The binder covers a surface of chromosomal protein MC1 that runs from a helix rich in positive charge to a neighbouring strand and a loop bearing proline, tryptophan and leucine. All structures here are models, and every effect on binding is an estimate that no experiment has checked.

Target sequence: MSEKKYFVLMENGKDTSTVYHNKQPRQAALKAANKGHKDIRLRERGTDKVHVFTGQRNQVPKPASAPAWLKGDTVWKANVSKVGIERL

Starting design, a 73-residue minibinder: SQFSEEGLNEDTADQLLDFIMDVLGEESEEVTVFMQAFLEAEESGDFRKFFRFLRSLAAEDPEFRREFERFIN

Each mutant edits the best binder design so far and is compared with it.

Q: What does D to N at position 18, in helix 1, do?

A: Predicted affinity is higher, and the edit is kept. The binder's D18 forms salt bridges with target K4 and K31 and a hydrogen bond with N22. Asparagine gives up the salt bridges but hydrogen-bonds to target N22, K31 and the backbone of H21. An amide can donate as well as accept hydrogen bonds, which may suit this site better than a charge.

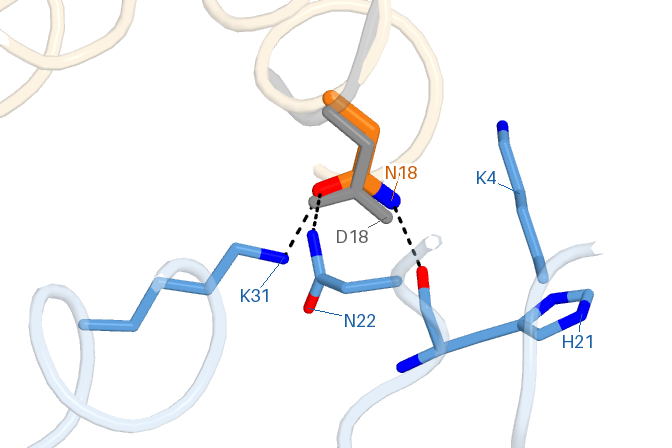
D to N at position 18 beside target K4, H21, N22 and K31, with the old side chain gray, the new one orange and target residues blue. Each close-up shows one of several predicted models, with close polar atoms joined by dashes; the discussion ignores those that don't recur across predictions.

Q: How about E to P at loop position 27, with Q to N at position 36 in helix 2?

A: This mutant is predicted to bind worse. Proline cannot maintain the salt bridge to target R26. The binder's N36 preserves the glutamine's contacts with target L70, V75 and the W76 backbone, so the lost charge pair is a plausible, though unisolated, cause.

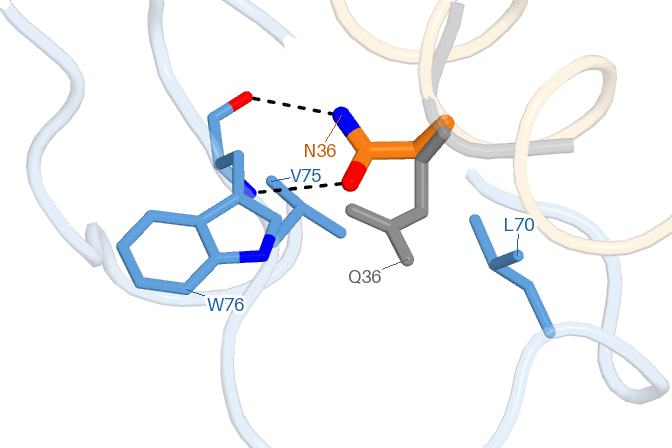
Q to N at position 36, with target L70, V75 and W76.

Q: What follows from E to P at loop position 26?

A: The modelled interface deteriorates. Proline still rests against target L30, but the glutamate's salt bridge to R26 disappears. That arginine seems to favor an acidic partner, although proline may also constrain the loop.

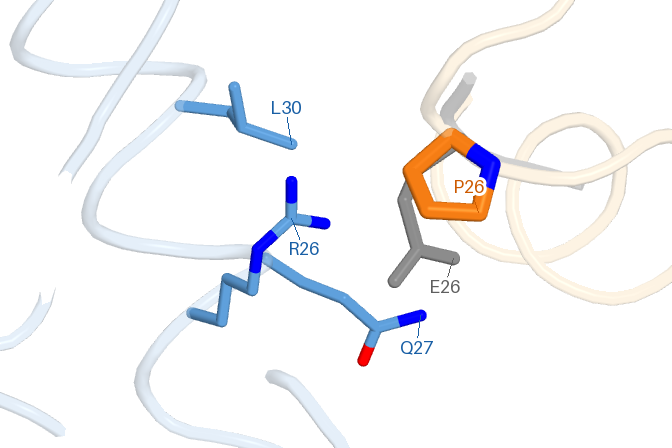
E to P at position 26, near target R26, Q27 and L30.

Q: And E to D at position 27, with Q to T at position 36?

A: The mutant is expected to be a stronger binder, and both edits are carried forward. Aspartate retains the salt bridge to target R26. Threonine lets go of target L70 but still meets V75 and hydrogen-bonds to the W76 backbone. Shorter side chains may hold these contacts with less loss of freedom, but neither edit can be credited separately.

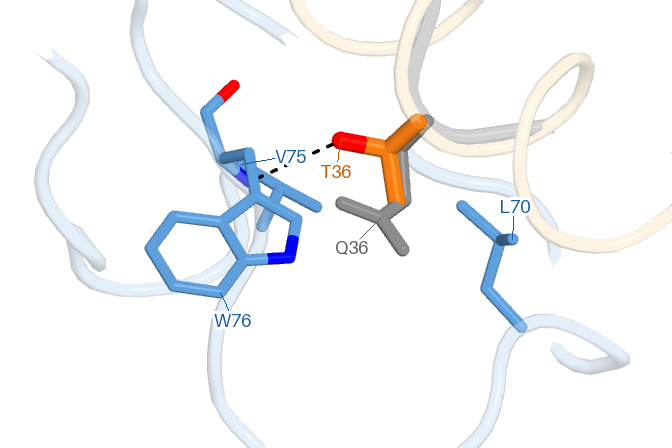
Q to T at position 36, with target L70, V75 and W76.

Q: What comes of D to I at position 22 in helix 1, with D to E at position 27?

A: Predicted affinity is lower. The binder's D22 forms a salt bridge with target K23 and a hydrogen bond with Q27, whereas isoleucine only grazes Q27. The glutamate at 27 pairs with target K77 as well as R26, which apparently does not compensate.

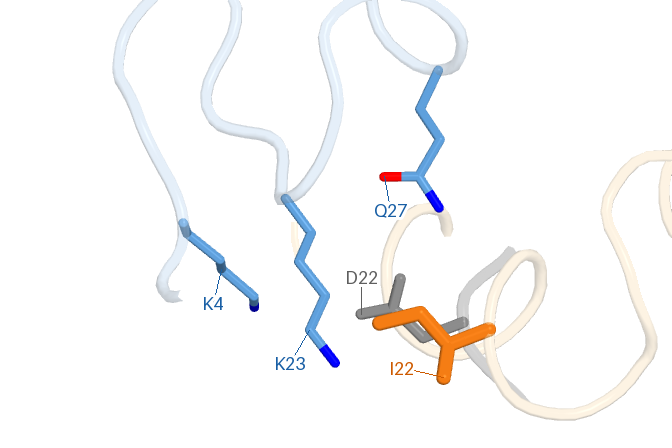
D to I at position 22, near target K4, K23 and Q27.

Q: How do E to W at position 29 and E to Q at position 42, both in helix 2, fare?

A: Together they give a mutant that is predicted to bind worse. In the best design so far, binder E29 lies against target P63 and hydrogen-bonds to S65; tryptophan keeps only the P63 contact. Glutamine at 42 forfeits a salt bridge to target K35. Either loss could matter.

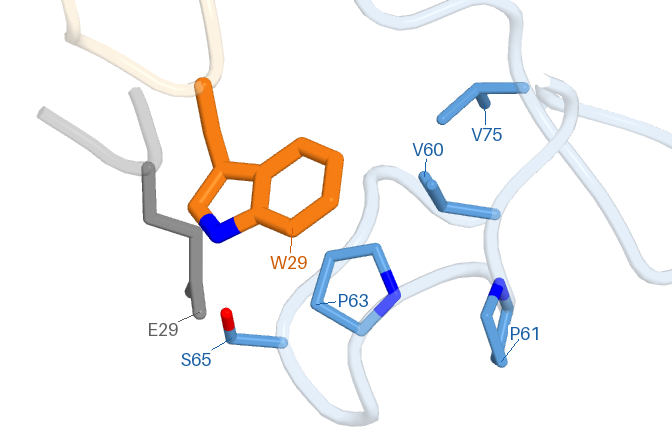
E to W at position 29, with target V60, P61, P63, S65 and V75.

Q: What about M to K at position 35 and T to L at position 36, in helix 2?

A: The mutant is expected to be a much weaker binder. The model cannot place it reliably, so its contacts are unknown. Methionine had rested against target L30 and N34, and threonine against V75. A lysine near the target's positive helix may be repelled, or leucine may fit poorly.

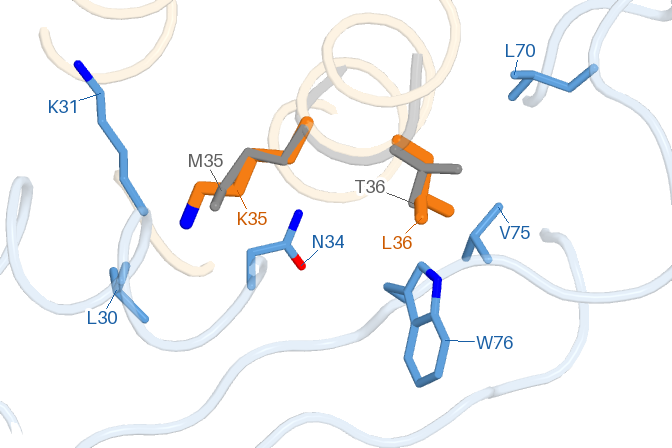
M to K at position 35 and T to L at position 36, overlaid on the earlier design's pose, with target L30, K31, N34, L70, V75 and W76.

Q: What does E to P at position 29 do?

A: The modelled interface deteriorates. Proline loses the hydrogen bond to target S65 and hardly reaches P63. Like tryptophan, it seems unable to replace glutamate's combination of nonpolar stem and acidic tip.

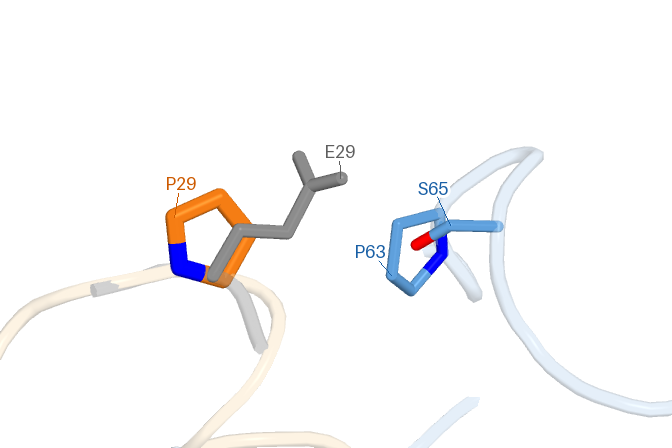
E to P at position 29, beside target P63 and S65.

Q: And L to K at position 17, with D to Q at position 22, both in helix 1?

A: Predicted affinity falls. Lysine lies against target K31 as leucine did, but brings a like charge. Glutamine makes no lasting contact, abandoning target K23 and Q27. New hydrogen bonds from binder D14 and E26 apparently fall short of offsetting this.

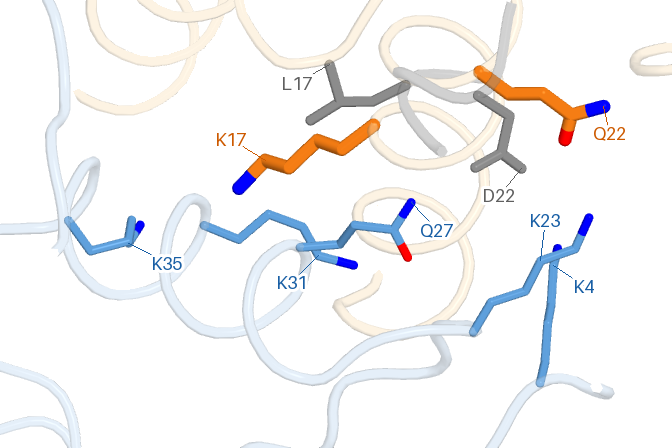
L to K at position 17 and D to Q at position 22, with target K4, K23, Q27, K31 and K35.

Q: What happens with D to S at position 14 in helix 1 and L to A at position 39 in helix 2?

A: The mutant is predicted to bind far worse. Serine loses the salt bridge to target K31, and alanine gives up most of leucine's packing against target N34 and K35. Both edits loosen contact with the same target helix, so their effects may add up.

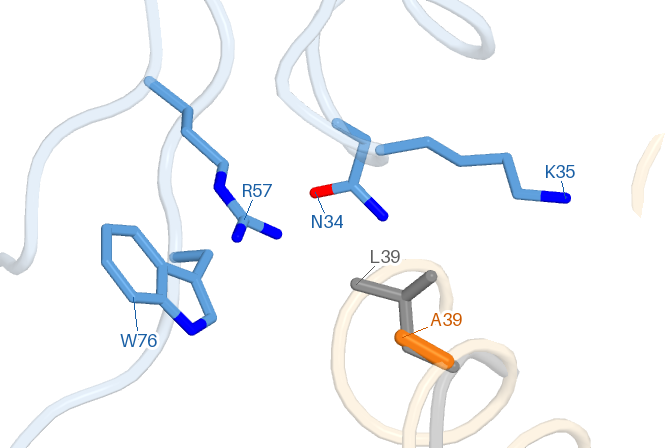
L to A at position 39, near target N34, K35, R57 and W76.

Q: How does F to V at position 53, in helix 3, fare?

A: It is expected to be a weaker binder. Phenylalanine sits against target P67, while valine contacts W69 instead. Aromatic rings stack well on proline, which may explain the preference. Binder E29 also loses its bond to target S65, as it does in several mutants edited elsewhere.

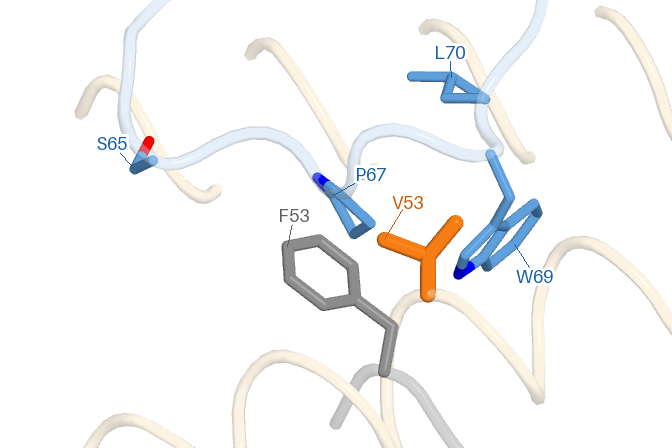
F to V at position 53, with target S65, P67, W69 and L70.

Q: What about M to Q at position 21 in helix 1, with K to Y at position 49 in helix 3?

A: Predicted affinity is lower. Glutamine retains methionine's contact with target Q27 and adds hydrogen bonds to N22 and the Q27 backbone, while binder N18 loses its bond to target K31. Tyrosine, like lysine, meets target W69. With so much kept or gained, the contacts do not clearly explain the result.

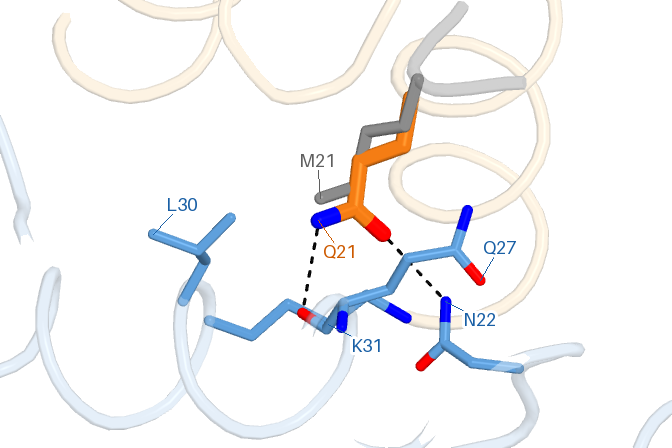
M to Q at position 21, near target N22, Q27, L30 and K31.

Q: What does D to G at position 22 do?

A: The modelled interface deteriorates despite new contacts from binder D14 and E26. Glycine has no side chain to offer target K23 or Q27, and it may destabilize the helix. Isoleucine, glutamine and glycine all drop these interactions, suggesting that the aspartate matters.

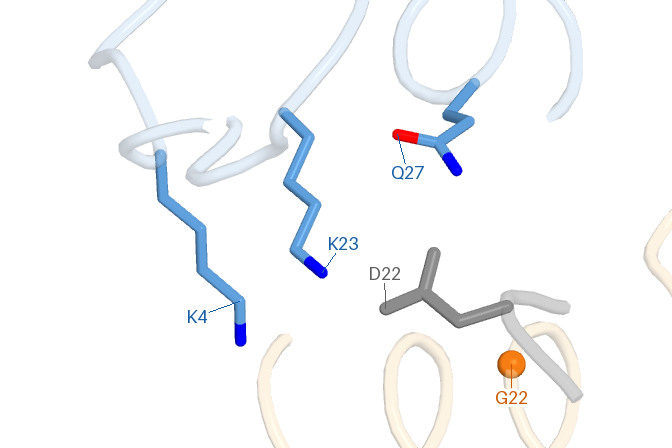
D to G at position 22, with target K4, K23 and Q27.

Q: And L to R at position 39, with F to L at position 50 in helix 3?

A: This mutant is predicted to bind worse. Arginine trades leucine's packing on target N34 and K35 for a hydrogen bond to the N34 backbone and contact with R57, whose positive charge probably repels it. Position 50 only brushes target W69 either way. Binder D22 also loses some of its contacts.

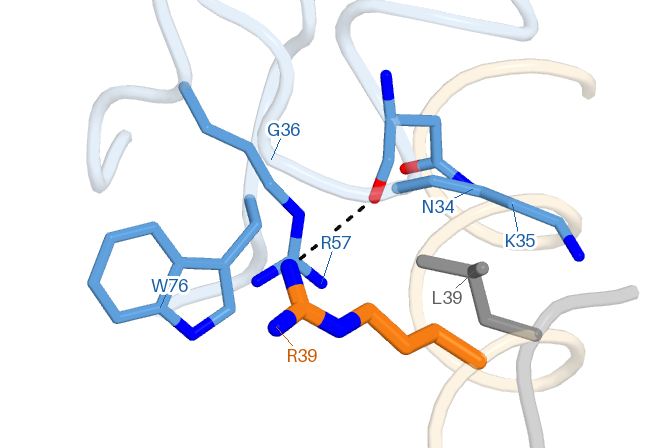
L to R at position 39, near target N34, K35, G36, R57 and W76.

Q: What comes of M to Y at position 21 with F to S at position 50?

A: Predicted affinity is much lower. Tyrosine meets target L30 where methionine met Q27, and binder D27 switches its salt bridge from target R26 to K77. Position 50 stays marginal to the interface, so losing phenylalanine may instead disturb the binder's own core. The bulky tyrosine could equally be responsible.

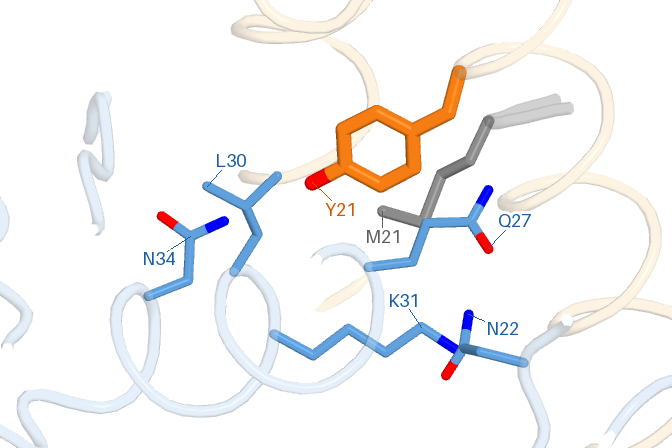
M to Y at position 21, with target N22, Q27, L30, K31 and N34.

Q: How do M to A at position 35 and E to Q at position 42 fare?

A: The mutant is expected to be a weaker binder. Alanine loses methionine's packing against target L30 and N34, leaving a hydrogen bond from its backbone to N34. Glutamine again lacks the salt bridge to target K35. The shares of these losses cannot be separated.

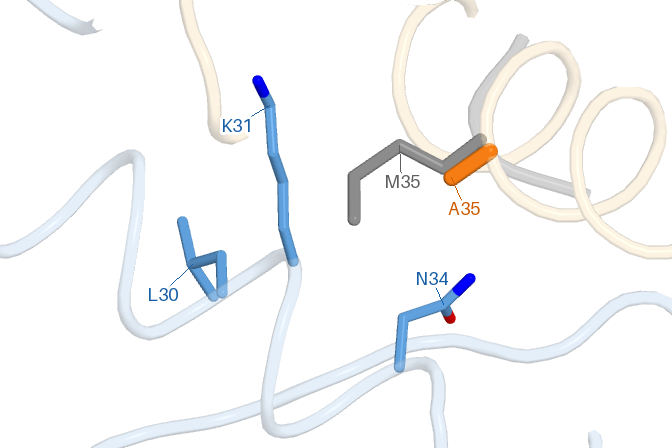
M to A at position 35, beside target L30, K31 and N34.

Q: What about N to D at position 18, with A to S at position 37 in helix 2?

A: The modelled interface deteriorates sharply. Aspartate regains its salt bridge to target K31 but loses the bond to the H21 backbone, undoing the earlier favorable edit. Serine scarcely contacts target W69, where alanine fitted against the ring, so a polar group there may add to the cost.

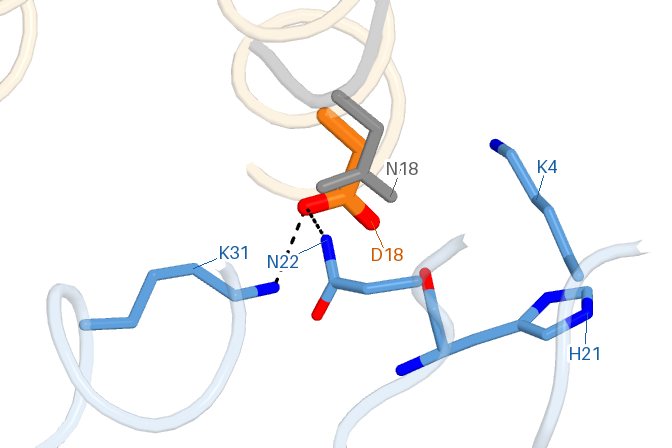
N to D at position 18, with target K4, H21, N22 and K31.

Q: What happens with D to E at position 27 and E to A at position 29?

A: The mutant is predicted to bind much worse. The glutamate at 27 still pairs with target R26, but alanine loses both P63 and S65. That points toward position 29, in line with the tryptophan and proline mutants, though the other edit may contribute.

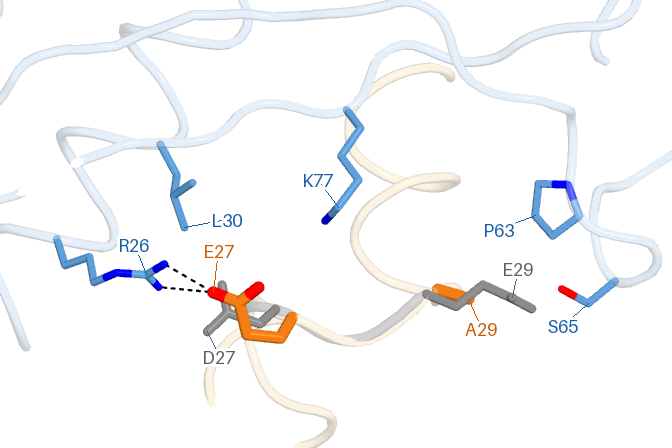
D to E at position 27 and E to A at position 29, with target R26, L30, P63, S65 and K77.

The overall best design carries D to N at position 18, E to D at position 27 and Q to T at position 36. It is predicted to bind far better than the start, with a confidently modelled interface.

Final sequence: SQFSEEGLNEDTADQLLNFIMDVLGEDSEEVTVFMTAFLEAEESGDFRKFFRFLRSLAAEDPEFRREFERFIN

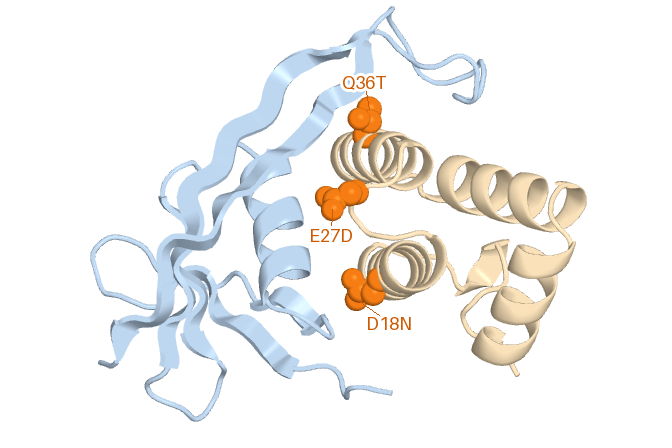
The final complex, with the target pale blue, the binder pale orange and side chains that differ from the start as orange spheres.

The predictions favor acidic binder residues facing the target's positive charges: D14 for K31, D22 for K23, E26 and D27 for R26, and E42 for K35. Binder position 18 is the exception, preferring a neutral amide that reaches the target's H21 backbone. Binder E29 suits target P63 and S65, and T36 suits V75 and the W76 backbone.

Nonpolar binder residues supply the packing: L17, M21, M35 and L39 along the target helix, A37 against W69, and F53 against P67. The models argue against positive charge at binder positions 17, 35 and 39, proline at 26, 27 or 29, and smaller side chains at 35, 39, 50 and 53. Many of these preferences come from paired edits and are less certain than those at 18, 22, 26, 29 and 53, which were each changed alone.